The target is acylphosphatase from Pseudofrankia.

Target sequence: MTATVFGMVQGVGFRDYVRTKGRRLGLVGSATNRADGGVDVVAEGPADACEALLELLVTGHTPGRTDRVEHTIGDAVGGMTGFVRR

Starting nanobody (VHH), numbered sequentially along the chain like the target: QVQLQESGGGLVQPGGSLRLSCAASGRSLSRYSASWFRQAPGKEREFVATALRAGGYTFYADSVQGRFTVSRDNAKNTVYLQMNSLKPEDTAVYYCAIVPISPTTYNNRYWGQGTQVTVSS

All structures and effects on binding described here come from computation, not measurement.

The first mutant, Y57D in the binder's CDR2, is expected to be a weaker binder than the starting design. It trades a large aromatic side chain for a short acidic one. Neither sequence settles into a reliable position on the target, so no contact can account for the drop. Y57 stays.

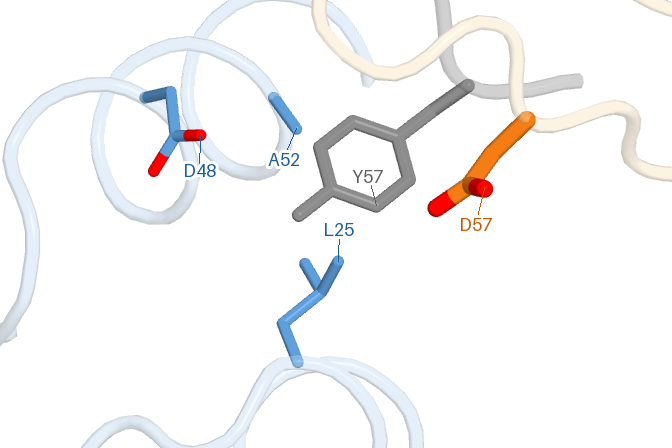
Y57D near target L25, D48 and A52, with the old side chain in gray, the new one in orange and target residues in blue. In every panel, a dashed line is a polar contact in that particular model; the discussion ignores those that don't recur across predictions.

I101E, in CDR3, also lowers computed binding relative to the start. A hydrophobic side chain becomes a charged one, but the binding mode is again uncertain before and after, leaving the cause open. I101 is retained.

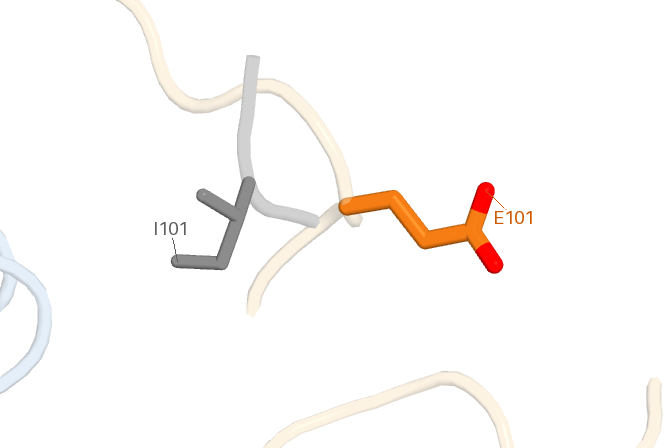
I101E, with the old binder laid onto the new pose and no target residue close enough to be drawn.

The next mutant combines T50S and F59D in CDR2 with T104I and T105V in CDR3, and is predicted to be advantageous. A defined complex now appears. Binder D59 forms a salt bridge with target K21, hydrogen bonds to H61 and touches L56, while binder S50 rests against target T59. In CDR3, I104 lies against target E70, and V105 meets the helix residue V58 while pairing its backbone with that of V69 in a target strand.

An acid suits the neighbourhood of a lysine, and β-branched hydrophobic residues suit an extended strand, so either end of the interface could be responsible. All four changes are carried forward in the best design so far.

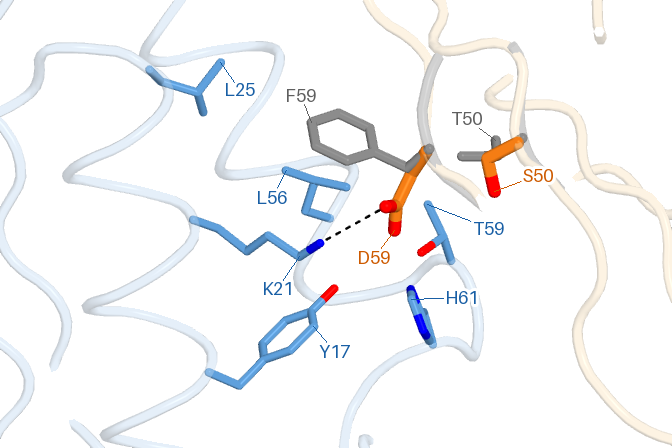
F59D and T50S with target Y17, K21, L25, L56, T59 and H61.

N107V, in CDR3, is predicted to strengthen binding. The asparagine touches target D67, pairs with its backbone and hydrogen bonds to the backbone of T66. Valine gives up the bond to T66 but preserves the pairing, and its nonpolar side chain fits against target V58, T66 and D67. Elsewhere, binder S35 gains a hydrogen bond to the backbone of target T59, and binder R53 comes against target E55. Filling the space between helix and strand seems to be worth more than the polar bond. V107 is kept.

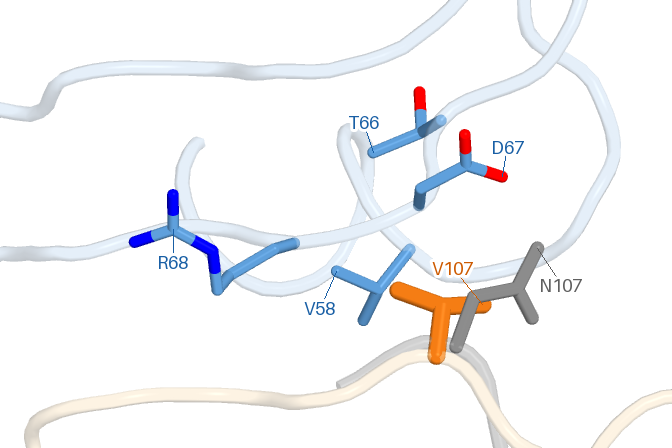
N107V with target V58, T66, D67 and R68.

S33N, in CDR1, is predicted to be tolerated, with binding about level with the best design so far. Both side chains hydrogen bond to target E55, and the other contact merely moves from E55 to target T59. One small polar residue appears to do the work of the other. S33 remains.

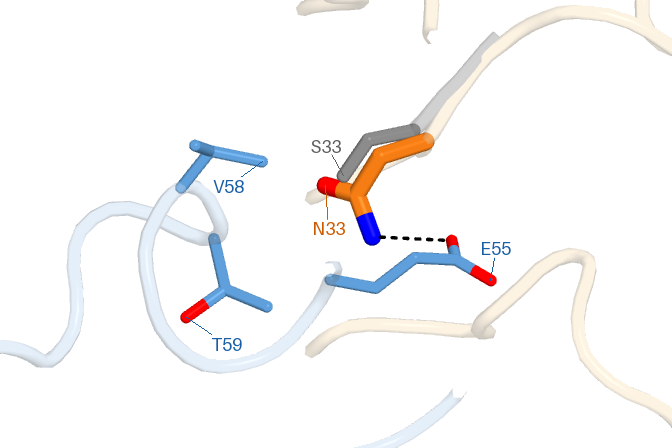
S33N with target E55, V58 and T59.

With I104V in CDR3, computed binding is essentially unchanged. Isoleucine and valine both lie across target R68 and E70, whose side chains project from the same face of the strand. The extra carbon of isoleucine evidently adds little there. The design continues with I104.

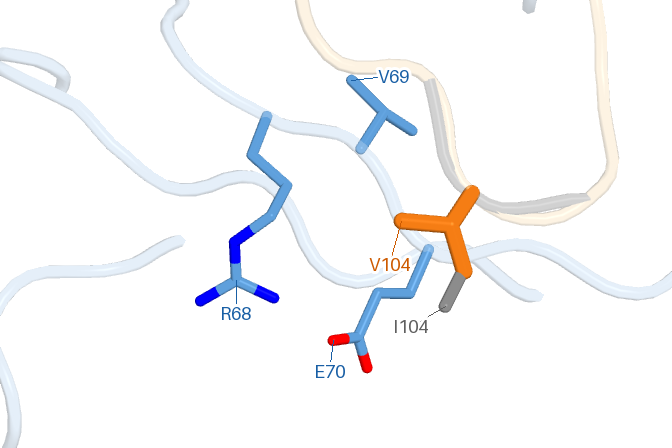
I104V with target R68, V69 and E70.

A mutant carrying Y57V, I104V, V105A and Y106L is expected to be a much weaker binder. In the best design so far, binder Y57 covers target L25 and A52, I104 and Y106 lean on target R68, and V105 pairs with target V69. With all four side chains made smaller, the complex no longer has a dependable pose. Since I104V is neutral alone, suspicion falls on the other three changes or on the combination. None is kept.

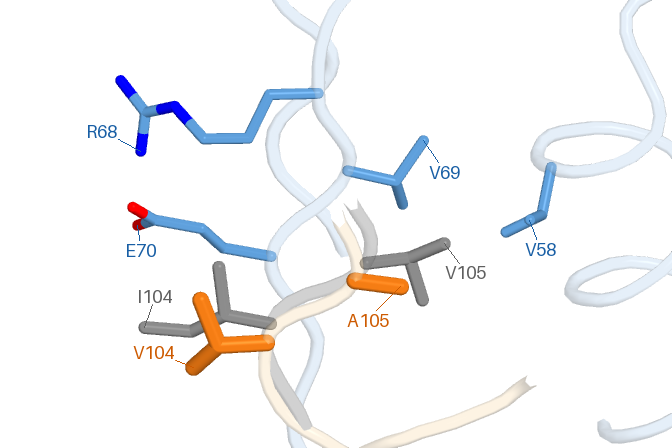
V105A and I104V with target V58, R68, V69 and E70.

When S33A in CDR1 is paired with R109F in CDR3, computed binding goes up. Both changes remove a hydrogen bond: binder S33 has one to target E55, and R109 has one to the backbone of target V58. A33 only grazes target E55, V58 and T59, whereas the F109 ring lies on the target loop at T59 and G60. Binder R53 also gains a salt bridge with E55.

Glycine leaves its backbone exposed for a flat ring to cover, which may explain the gain, although the two changes cannot be separated. Both enter the best design so far.

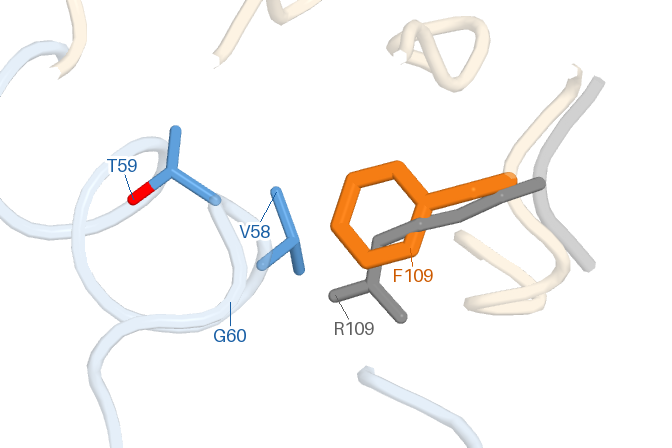
R109F with target V58, T59 and G60.

P100R, in CDR3, is expected to give a stronger binder. Neither proline nor arginine makes a lasting contact with the target. Around the interface, binder Y57 gains a hydrogen bond to target D48, while binder F47 and S50 ease away from target T59 and binder R53 loses its packing against E55. Removing proline may let the loop settle differently, or the positive charge may suit the acidic target helix, but the contacts do not settle the matter. R100 is carried forward.

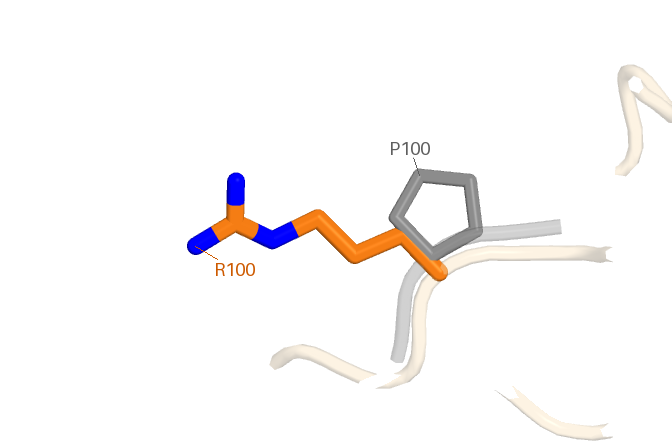
P100R, with no target residue close enough to be drawn.

The mutant with S50T, S102T, I104T and V105T is predicted to be very damaging. Locally, little differs. Binder T50 sits closer to target T59, T102 keeps the backbone hydrogen bond to target H71, and T104 and T105 have the same partners as the residues they replace. However, binder Y57 loses target D48 and binder P103 loses a hydrogen bond to H71, despite new contacts from R53 and I101.

Threonine has the shape of valine with a hydroxyl in place of a methyl, so covering target V58 with it may carry a desolvation cost. That is only one possibility among four changes, all of which are dropped.

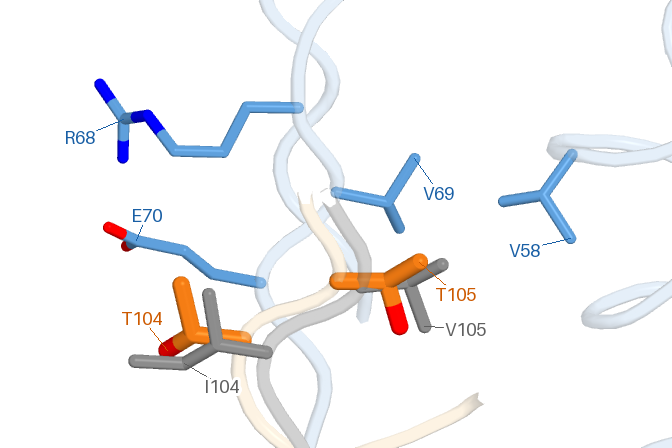
V105T and I104T with target V58, R68, V69 and E70.

Y57F together with F109K sends computed binding sharply down. Binder F57 still lies against target L25, D48 and A52 and adds A49, but has no hydroxyl to bond with D48. K109 touches target T59 without covering G60. Binder F37 also loses G60, and binder A54 loses target E51 and A52. New contacts from binder A33 and R53 do not appear to compensate. Either the missing hydroxyl or the missing ring could be the cause, and the design keeps Y57 and F109.

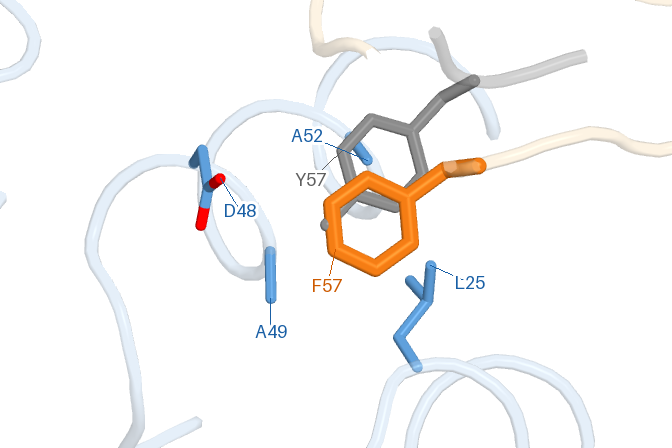
Y57F with target L25, D48, A49 and A52.

I104H is predicted to weaken binding. Histidine keeps the contact with target E70 but loses R68. Both isoleucine and valine span these two residues, which suggests that a compact aliphatic group fits between their long side chains better than a polar ring does. I104 stays.

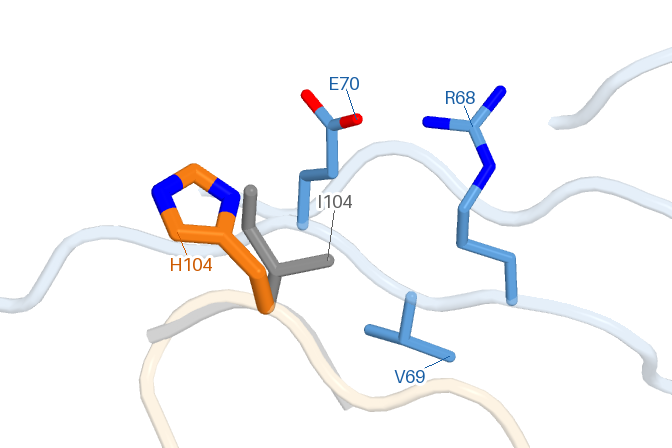
I104H with target R68, V69 and E70.

Combining L52I, Y57F, Y106R and V107A gives what is expected to be a far weaker binder. Binder I52 touches target A52, E55 and L56 just as leucine does. F57, however, leaves target D48 and A52 for K21, R24 and L25. Binder R106 brings a positive charge close to target R68, and A107 keeps its backbone pairing with D67 but is too short to reach V58 or T66. Binder F37 and F109 both lose target G60. Repulsion, a gap and a displaced ring are all plausible costs, and the mutant is set aside.

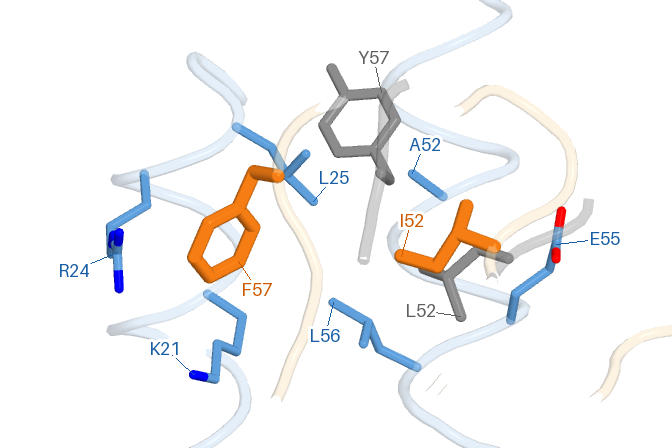
Y57F and L52I with target K21, R24, L25, A52, E55 and L56, the old binder laid onto the new pose.

For L52M, Y57N, D59G and S102T together, computed binding falls steeply. Binder M52 keeps target E55 and L56 but loses A52. N57 reaches only A52, giving up L25 and D48. With glycine at binder position 59, the salt bridge to target K21, the hydrogen bond to H61 and the contact with L56 all disappear, while T102 preserves the backbone bond to H71. The loss probably reflects how much of the CDR2 surface is stripped away. The best design so far is unchanged.

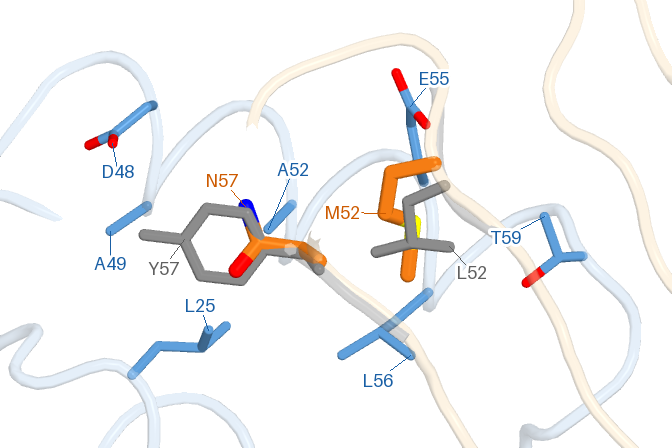
Y57N and L52M with target L25, D48, A49, A52, E55, L56 and T59.

D59F, V99T, V105T and V107R in one mutant are predicted to weaken binding greatly. Binder F59 lies against target L25 and L56 but has no polar bonds to K21 or H61. The other three changes replace the valines around target V58: T99 only brushes it, T105 still touches it, and R107 hydrogen bonds to the backbones of V58 and G60 instead of nestling against V58. Binder S35, F37 and L52 each lose a contact, while R53, Y57 and I101 gain one. The new polar bonds seem a poor exchange for the salt bridge and the nonpolar cluster, and nothing is adopted.

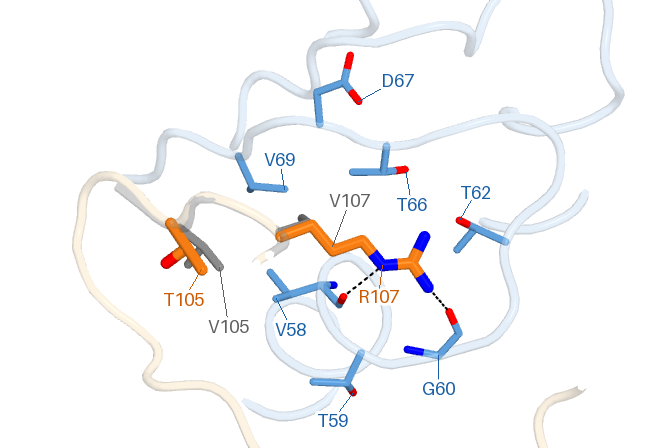
V107R and V105T with target V58, T59, G60, T62, T66, D67 and V69.

L52Y, in CDR2, is predicted to be strongly damaging. Tyrosine touches the same target residues as leucine, namely A52, E55 and L56, but its neighbours shift. Binder Y57 loses its hydrogen bond to target D48, D59 loses L56 and I101 loses E55, with only R53 gaining a contact. The larger, rigid ring may hold the binder off the helix. L52 remains.

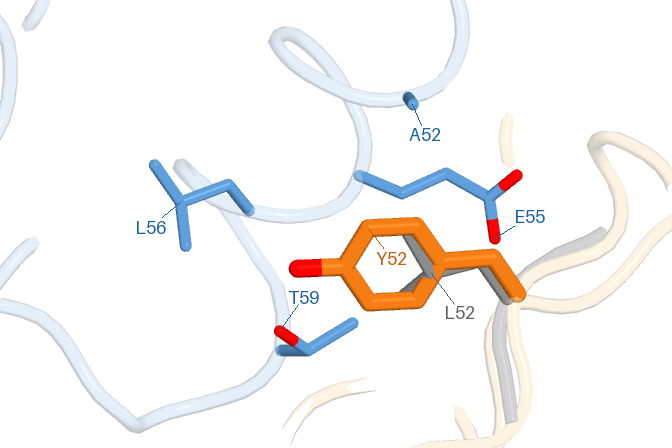
L52Y with target A52, E55, L56 and T59.

With Y57W, I101L, V105I and F109L, the nanobody is expected to be a much weaker binder. W57 retains target L25 and A52 but loses D48. L101 still touches target E55, and I105 adds L54 to the contacts made by valine. L109 loses target T59 and G60 and only skims V58. Binder S50, R53 and T58 pick up contacts elsewhere. The clearest losses are at binder positions 57 and 109, hinting that hydrophobic character alone is not enough there. These changes are discarded.

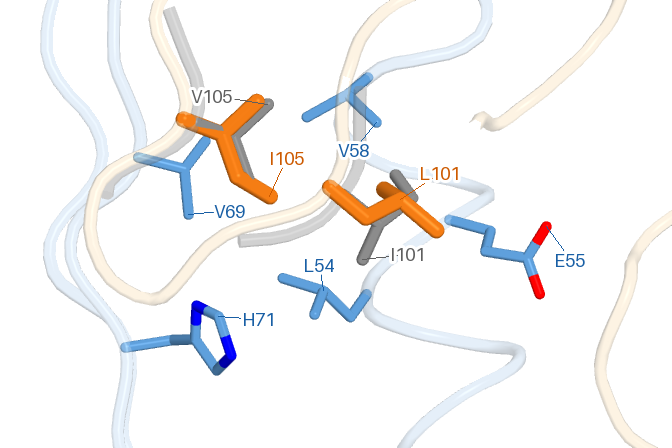
V105I and I101L with target L54, E55, V58, V69 and H71.

D59F alone, which restores the starting residue, makes computed binding go down sharply. Phenylalanine touches target K21 and L56 but can form neither the salt bridge with K21 nor the hydrogen bond to H61. Binder L52 also loses L56 and Y57 loses D48, although S50 and R53 gain contacts. This isolates the value of the aspartate, which appears both to complement the lysine and to hold CDR2 in place. D59 is retained.

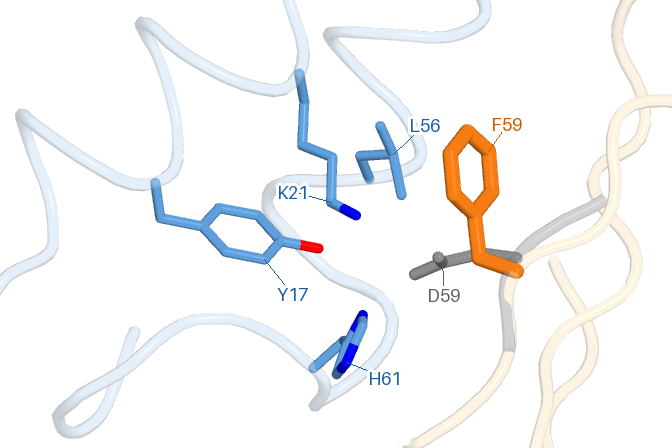
D59F with target Y17, K21, L56 and H61.

The best design overall is the one reached with P100R, carrying S33A, T50S, F59D, P100R, T104I, T105V, N107V and R109F. It has a confidently modelled interface and is expected to be a far stronger binder than the start.

Final sequence: QVQLQESGGGLVQPGGSLRLSCAASGRSLSRYAASWFRQAPGKEREFVASALRAGGYTDYADSVQGRFTVSRDNAKNTVYLQMNSLKPEDTAVYYCAIVRISPIVYVNFYWGQGTQVTVSS

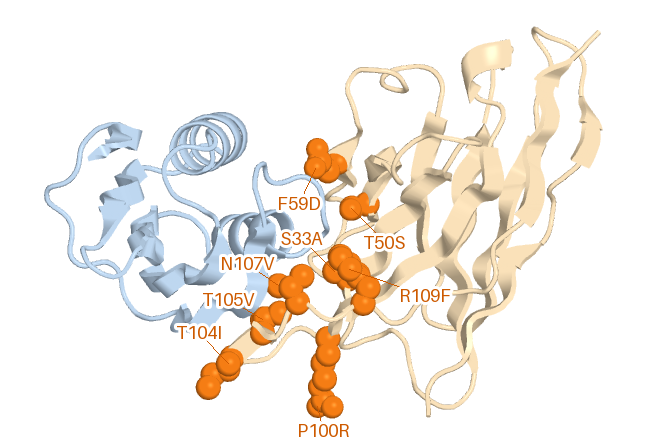
The whole final complex, with the target in pale blue, the binder in pale orange and the side chains that differ from the start as orange spheres.

The predictions favor a binder that holds the target's helices with CDR2 and runs CDR3 along the strand from T66 to H71. In CDR2, they favor aspartate at position 59, facing target K21 and H61, and leucine at 52 against target A52, E55 and L56. Tyrosine at 57 covers target L25 and bonds to D48, though in the established complex it is only replaced alongside other changes.

In CDR3, the backbone at binder positions 103, 105 and 107 pairs with target H71, V69 and D67. The favored side chains are valines at 99, 105 and 107 around target V58, with the firmest evidence at 107, and isoleucine or valine at 104 across target R68 and E70. Y106 leans on target R68, and F109 joins framework F37 and F47 over the target loop at T59 to H61. Arginine is preferred to proline at 100 without any steady contact, and position 33 accepts several small residues.

The clearest things to avoid are phenylalanine at binder position 59, tyrosine at 52 and histidine at 104. Mutants with several changes also argue, less directly, against polar or undersized residues around target V58, a positive charge beside target R68, and removal of the hydroxyl at binder position 57 or the ring at 109.